Biochemist: The starting design is a nanobody against an LXG domain-containing protein from Planococcus halotolerans, and the target sequence may be just one domain of it.

Target: MTGLEELNKKLSDLQSNANSISGQNSVPLNELFTRKFMESNTKGFTDISSFFDASPFVLEKQEDLNSIPADELDIYVSKNTLFNSWKEMLSKAGSEWTVKQLGL

Starting nanobody: QVQLQESGGGLVQAGGSLRLSCAASGNISNINLMGWYRQAPGKERELVASILSDGRIKYADSVKGRFTISRDNAKNTVYLQMNSLKPEDTAVYYCAAKVFIDDPDDPTALKYRNYWGQGTQVTVSS

Modelled complex:
Amino acid sequence: MTGLEELNKKLSDLQSNANSISGQNSVPLNELFTRKFMESNTKGFTDISSFFDASPFVLEKQEDLNSIPADELDIYVSKNTLFNSWKEMLSKAGSEWTVKQLGL
Amino acid sequence: QVQLQESGGGLVQAGGSLRLSCAASGNISNINLMGWYRQAPGKERELVASILSDGRIKYADSVKGRFTISRDNAKNTVYLQMNSLKPEDTAVYYCAAKVFIDDPDDPTALKYRNYWGQGTQVTVSS
Repeated sequence: MTGLEELNKKLSDLQSNANSISGQNSVPLNELFTRKFMESNTKGFTDISSFFDASPFVLEKQEDLNSIPADELDIYVSKNTLFNSWKEMLSKAGSEWTVKQLGL
Repeated sequence: QVQLQESGGGLVQAGGSLRLSCAASGNISNINLMGWYRQAPGKERELVASILSDGRIKYADSVKGRFTISRDNAKNTVYLQMNSLKPEDTAVYYCAAKVFIDDPDDPTALKYRNYWGQGTQVTVSS
């Protein structure tokens, strides 16, 4: 198989993955919420673990975030960060993560 | 789903210019990043230029000062103005988009999908 044929196969595979429901990707919170992000965007926190430890929520494992009512999470975020909601906080962290992935 | 349609490729002499366009359609409200990648024969696909939803722009070092990315939000279209073209710019140019997925039932991760256009050939003759 020539290099061009391998390339065409890789391009075809990438396009197929992008068009399928299984092409969804996931970035865990500890990768998103760097020390730099937390220091710049929250009121006094340097990491996501301490941010939630200070909250009124009982979280023993990451999946416990799923049990927090969305409006309660949004209130905690709005009081302790520059953001109005968890969605906004995730989106900003995602943009910074994307910049980092581009090699900046 | 998001669909990307590229146009504007072709054959041009060294020193010339081309303008590529990429129109996005479909569920476009959560596009975080749009950009251009290129792939020359025998090489890996490389980033050429990208523009984030917050307006930040990135260029590959090899195109800085010669290429300009811009966005028309009303048309959901990004452009790549390519000036001072060189034979080494010869490649298939792909539009790409990164789309964040809002999943309020799973706040434990950021989810996203990547979308690609079909590519448009740019050939720079000496």

How does it sit?

Structural biologist: Mostly through CDR3. Numbering sequentially along each chain, the binder's Leu110 and Tyr112 pair backbone to backbone with a target strand at Val27 and Asn25. CDR1, CDR2 and the earlier part of CDR3 meet the target helix running from Lys87 to Leu102. These structures and all the binding effects are computed, not measured, and may be mistaken.

Biochemist: What does Leu110Gln, in CDR3, do to binding?

Structural biologist: It is predicted to weaken binding sharply. Besides pairing with the strand, the leucine rests against the target's Leu32. The mutant has no reliable placement, so its contacts can't tell us why. We stay with the starting design.

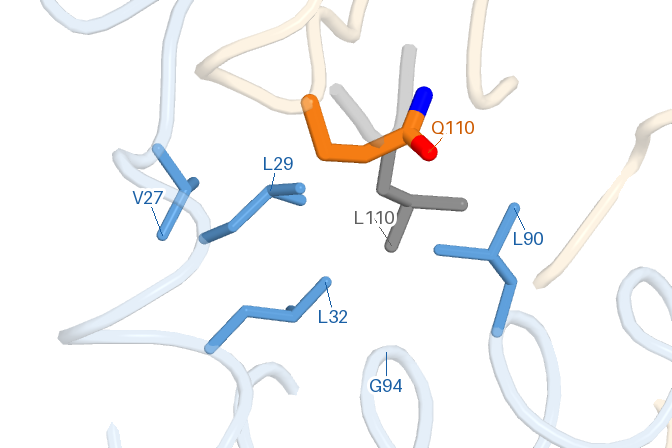
Leu110Gln near the target's Val27, Leu32 and Leu90, with the old side chain gray, the new one orange and target residues blue. In every panel, a dashed line is a polar contact in that particular model; only those that persist from model to model count as bonds in the text.

Biochemist: Would you keep or drop Lys98Gln+Asp102Trp, both in CDR3?

Structural biologist: Keep it; predicted binding improves, making this the best design so far. Lys98 leans on the target's Thr98, whereas glutamine hydrogen-bonds to it. Asp102 gives up a salt bridge with the target's Lys87, and tryptophan lies against that lysine and Leu90. A broad ring can cover the greasy stem of a lysine, which may help, but the substitutions come together and neither can take the credit.

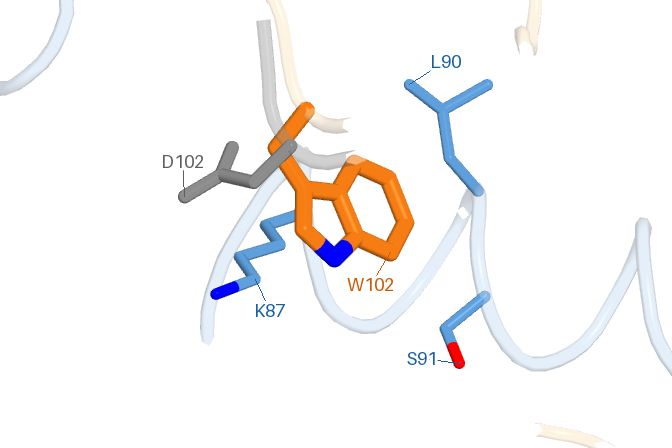
Asp102Trp beside the target's Lys87, Leu90 and Ser91.

Biochemist: Does Asp106Glu weaken the interaction?

Structural biologist: No, the modelled interaction is essentially unaffected. Either acid at this CDR3 position only grazes the target's Asn66. The binder's Thr108 gains hydrogen bonds to Asn66 while its Pro107 loses touch with the target's Leu65, with no net benefit. Asp106 stays.

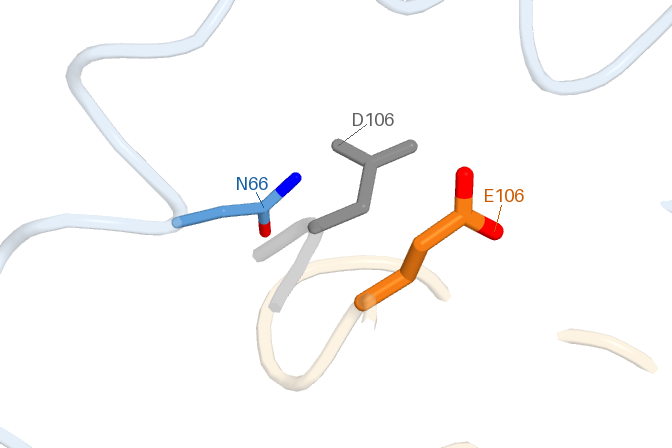
Asp106Glu next to the target's Asn66.

Biochemist: What about Asn114Lys+Tyr115Met, at the end of CDR3?

Structural biologist: Nothing notable; predicted binding holds steady. Asn114 touches the target's Leu14 and Tyr115 brushes it, while neither replacement finds a lasting partner, and the pose shifts. That contact seems dispensable. The pair isn't carried forward.

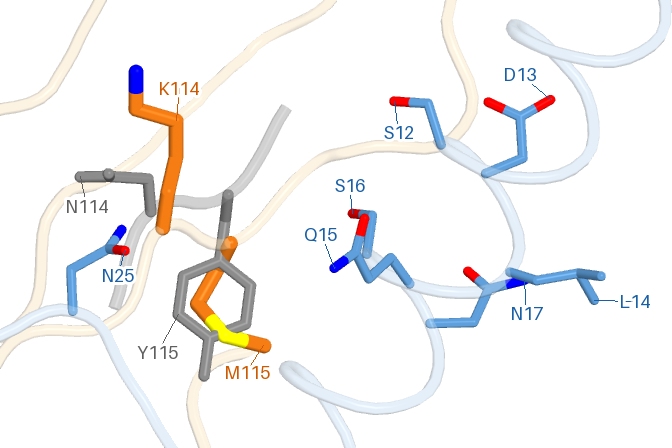
Asn114Lys+Tyr115Met with the target stretch from Ser12 to Asn17, and Asn25.

Biochemist: Now that Gln98 and Trp102 are present, would you keep or drop Leu110Gln?

Structural biologist: Keep it; this time computed binding improves, and it becomes the best design so far. Glutamine preserves the backbone pairing with the target's Val27 and the contact with Leu32, and adds a hydrogen bond to the backbone of the target's Ser91. It may therefore tie strand and helix together. The same substitution fares very badly in the starting design, so its value apparently depends on the surrounding loop, though the contacts don't show how.

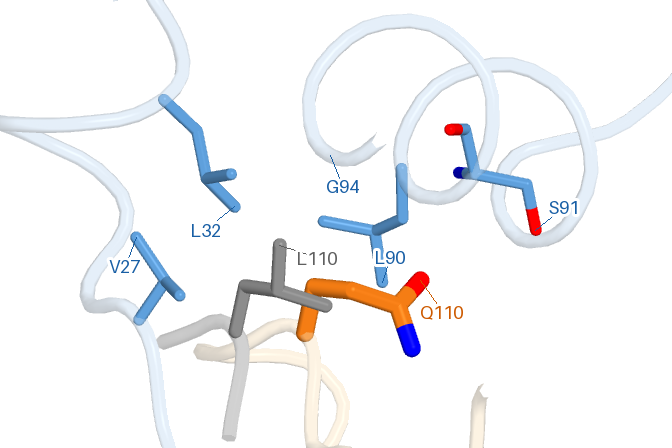
Leu110Gln among the target's Val27, Leu32 and Ser91.

Biochemist: Does Phe100Thr weaken the interaction?

Structural biologist: Yes, drastically, according to the prediction. This CDR3 phenylalanine lies across the target's Ser91, Gly94 and Ser95, and the mutant can't be placed with any certainty. Those small residues probably leave a flat patch on the helix that a ring covers and threonine cannot. Phe100 stays.

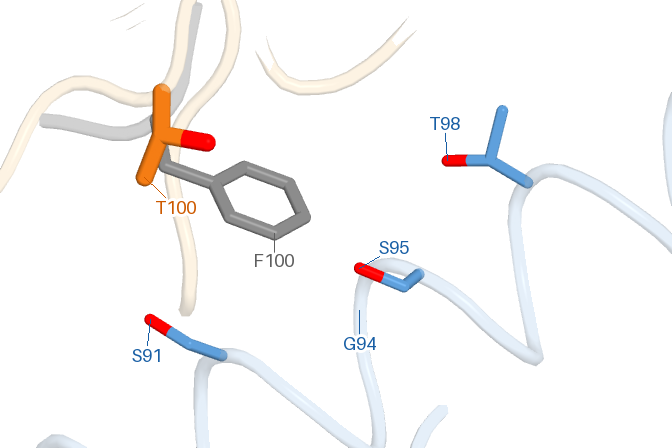
Phe100Thr over the target's Ser91, Gly94 and Ser95.

Biochemist: What does Tyr112Leu do to binding?

Structural biologist: Predicted binding falls steeply, so we drop it. The tyrosine pairs with the backbone of the target's Asn25 and nestles against that residue, Val27 and Trp97. With leucine, no trustworthy arrangement emerges, which suggests that being hydrophobic isn't enough here.

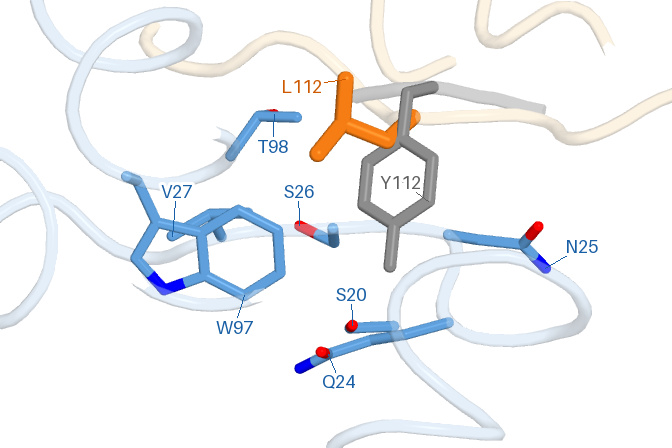
Tyr112Leu, laid onto the earlier design's pose, near the target's Asn25, Val27 and Trp97.

Biochemist: Would you keep or drop Ala109Tyr?

Structural biologist: Drop it; modelled binding suffers. This CDR3 alanine skims several target residues, including Ser26 through Leu29, and tyrosine presses more firmly on Ser26, Val27 and Pro28. The added contact doesn't explain the loss. Perhaps a small residue lets the loop settle more comfortably against the strand.

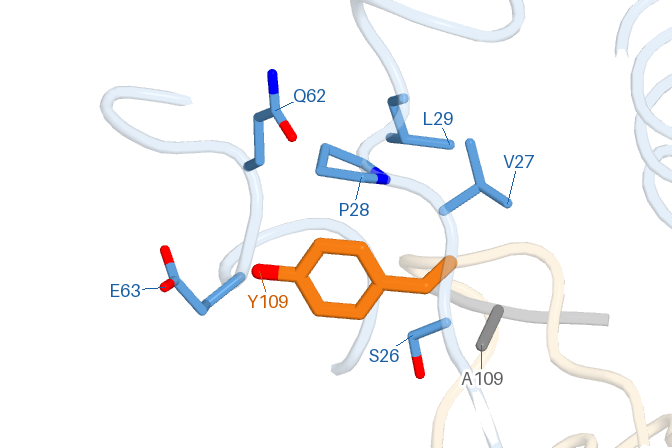
Ala109Tyr beside the target's Ser26, Val27 and Pro28.

Biochemist: Does Asn114His weaken the interaction?

Structural biologist: No, the prediction is about the same. In the best design so far, Asn114 only grazes the target's Gly23. Histidine reaches the target's Leu11 and Leu14, and the binder's Trp116 also meets Leu11. Again, contact with this region seems to count for little, so Asn114 remains.

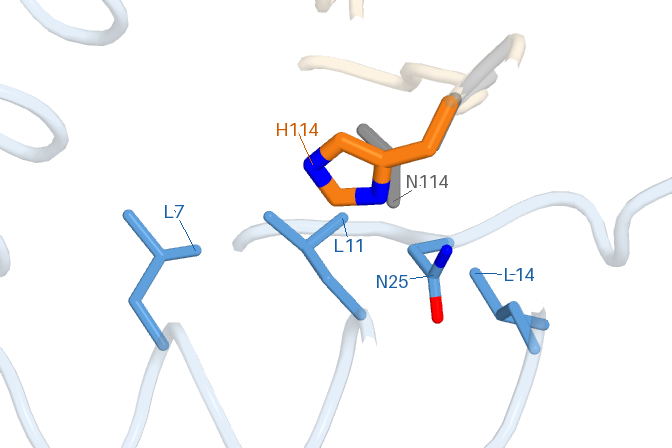
Asn114His near the target's Leu11 and Leu14, with the old binder laid onto the new pose.

Biochemist: What does Tyr112Ile do?

Structural biologist: It weakens predicted binding, and we drop it. Isoleucine keeps the backbone pairing with the target's Asn25, still meets Val27 and Trp97, and adds Gln24 and Ser26. Other contacts shuffle, with the binder's Phe100 losing the target's Ser91, for example. A branched side chain may simply fit this site less well than a flat ring.

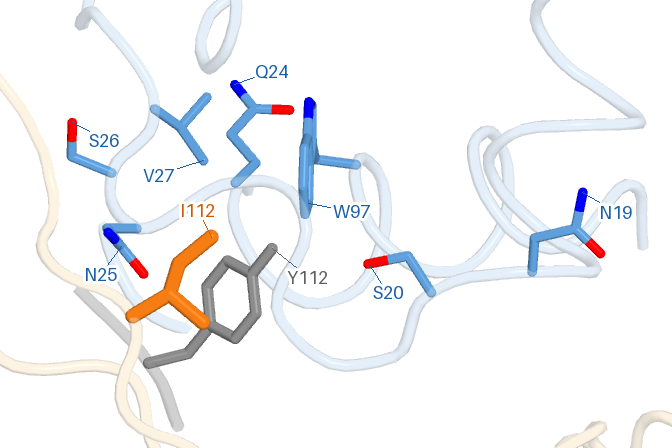
Tyr112Ile against the target's Gln24 to Val27 and Trp97.

Biochemist: Would you keep or drop Pro107Leu, in CDR3?

Structural biologist: Keep it; binding is predicted to improve, giving a new best design so far. Proline touches the target's Leu65 and Asn66 and has a backbone hydrogen bond to Trp86. Leucine retains these, settles against Trp86 and adds a backbone hydrogen bond to Asn66, though the binder's Trp102 loses the target's Leu90. The gain may come from longer reach, or from freeing the backbone of proline's ring.

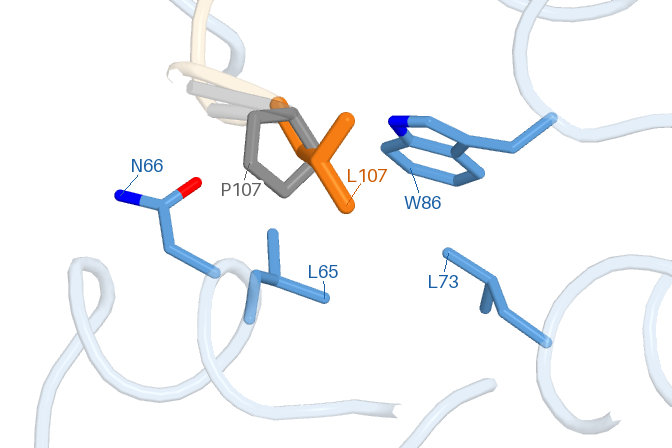
Pro107Leu among the target's Leu65, Asn66 and Trp86.

Biochemist: Does Phe100Pro weaken the interaction?

Structural biologist: Yes, the computed interaction is far weaker. Proline makes no lasting contact where phenylalanine covers the target's Ser91, Gly94 and Ser95. The binder's neighbouring Ile101 and Trp102 also lose the target's Gln24 and Trp86, respectively. As with threonine, the missing ring is a likely cause, so Phe100 stays.

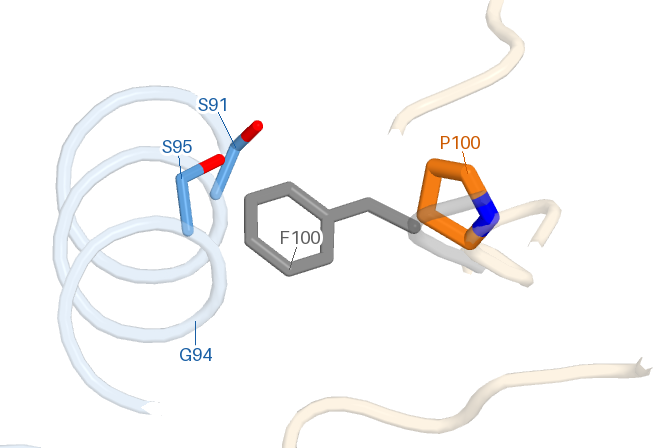
Phe100Pro by the target's Ser91, Gly94 and Ser95.

Biochemist: What does Tyr112Lys do to binding?

Structural biologist: It lowers predicted binding, so tyrosine stays. Lysine has the same backbone pairing and the same target partners, Asn25, Val27 and Trp97, so contacts alone don't account for it. I infer that a flexible, charged chain is a poor stand-in for an aromatic face there.

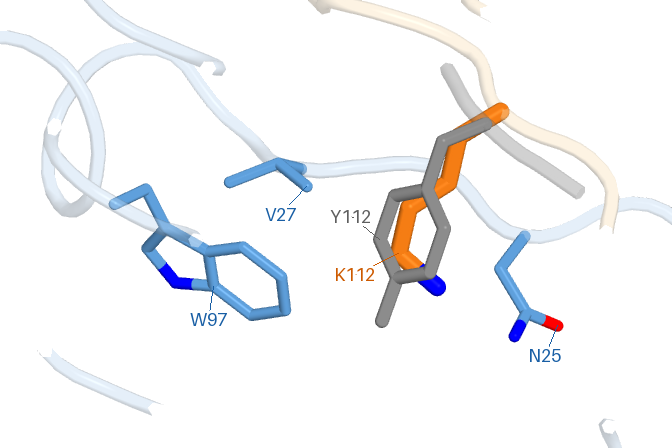
Tyr112Lys with the target's Asn25, Val27 and Trp97.

Biochemist: Would you keep or drop Thr108Leu+Tyr112Gln?

Structural biologist: Drop it; modelled binding suffers badly. Leu108, like the threonine, pairs with the backbone of the target's Leu29 and touches Gln62 and Leu65. Gln112 keeps its backbone pairing and the target's Trp97, but no longer rests against Asn25 or Val27. The other mutants at 112 make that substitution the suspect, although Thr108Leu could contribute.

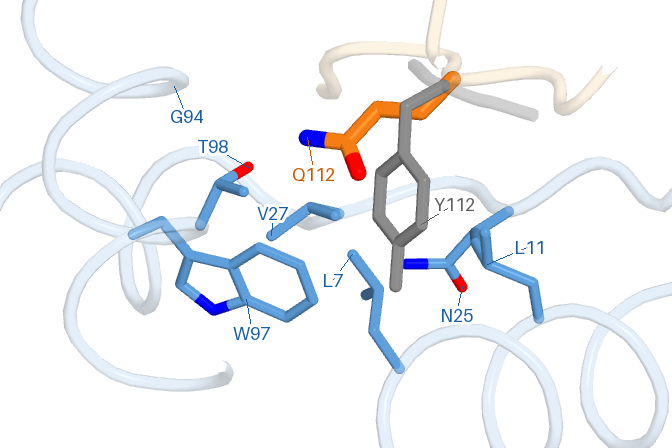
Tyr112Gln near the target's Asn25, Val27 and Trp97.

Biochemist: Does Ile57Leu, in CDR2, weaken the interaction?

Structural biologist: No, it is essentially unchanged in the prediction. Both side chains only brush the target's terminal Leu104, so there is probably little to gain or lose. We leave Ile57 in place.

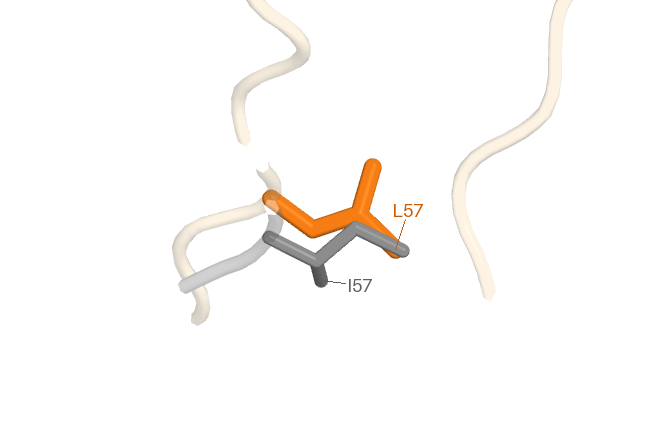
Ile57Leu, with no target residue close enough to be drawn.

Biochemist: What does Asn32Arg+Arg113Trp do to binding?

Structural biologist: It weakens predicted binding severely and is dropped. In CDR1, Asn32 hydrogen-bonds to the target's Ser95, whereas arginine merely skims Ser91 and Ser95. In CDR3, Arg113 lies against the target's Ile21 and Gln24, and tryptophan trades Ile21 for Gly23. Either loss could matter, and this mutant can't separate them.

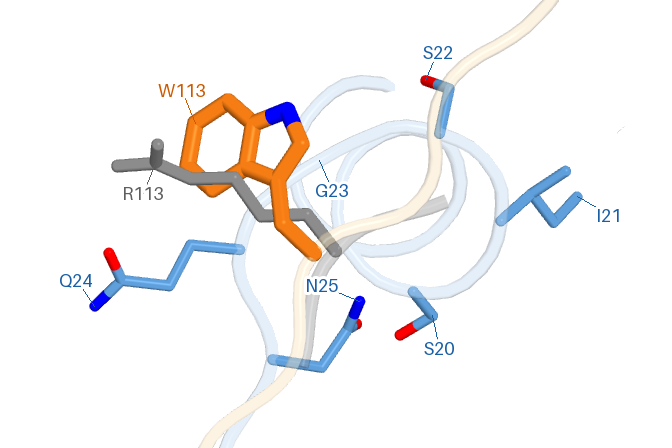
Arg113Trp alongside the target's Ile21, Gly23 and Gln24.

Biochemist: Would you keep or drop Leu107Lys?

Structural biologist: Either would do; predicted binding hardly shifts, so leucine stays. Lysine keeps the backbone hydrogen bonds to the target's Asn66 and Trp86, and its hydrocarbon stem lies against Leu65, Leu73 and Trp86. That suggests the position suits a longer side chain and a non-proline backbone, without needing leucine specifically.

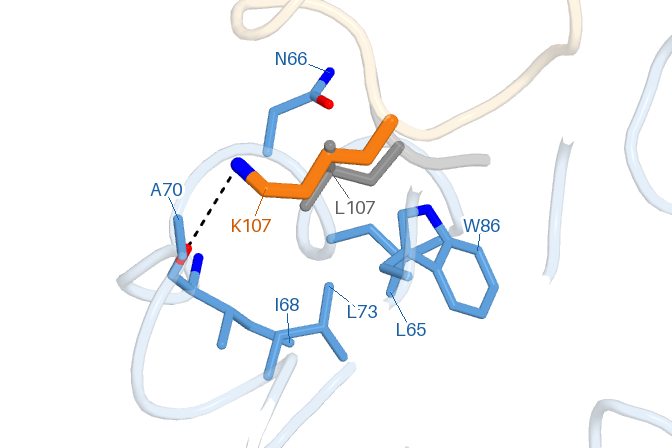
Leu107Lys among the target's Leu65, Asn66, Leu73 and Trp86.

Biochemist: Which design comes out best overall?

Structural biologist: The one carrying Lys98Gln+Asp102Trp+Pro107Leu+Leu110Gln. It is predicted to bind far better than the starting design, and its interface is modelled with confidence.

Final nanobody: QVQLQESGGGLVQAGGSLRLSCAASGNISNINLMGWYRQAPGKERELVASILSDGRIKYADSVKGRFTISRDNAKNTVYLQMNSLKPEDTAVYYCAAQVFIWDPDDLTAQKYRNYWGQGTQVTVSS

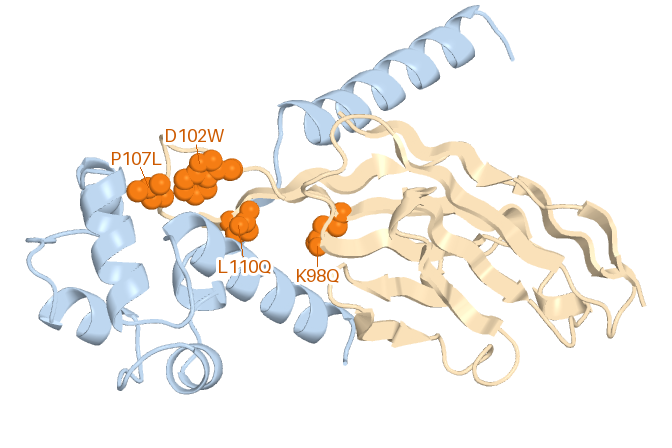
The whole final complex, with the target pale blue, the binder pale orange and side chains that differ from the start as orange spheres.

Biochemist: So what does this target want from a binder?

Structural biologist: The predictions favor a CDR3 whose residues 108, 110 and 112 pair with the target backbone at Leu29, Val27 and Asn25. They favor aromatic rings at two anchors: Phe100 over the target's Gly94, and Tyr112 against its Val27 and Trp97. Position 107 does well with leucine or lysine reaching the target's Leu65 and Trp86. Gln98 and Trp102 help as a pair, and with them present, Gln110 adds a useful polar link to the helix.

The predictions argue against removing either anchor ring, putting a bulky tyrosine at 109, or replacing Asn32 and Arg113 together with arginine and tryptophan. The substitutions tried at binder positions 57, 106, 114 and 115 make little difference, so extra contacts at the fringe seem to matter less than a close fit along the target's strand and helix.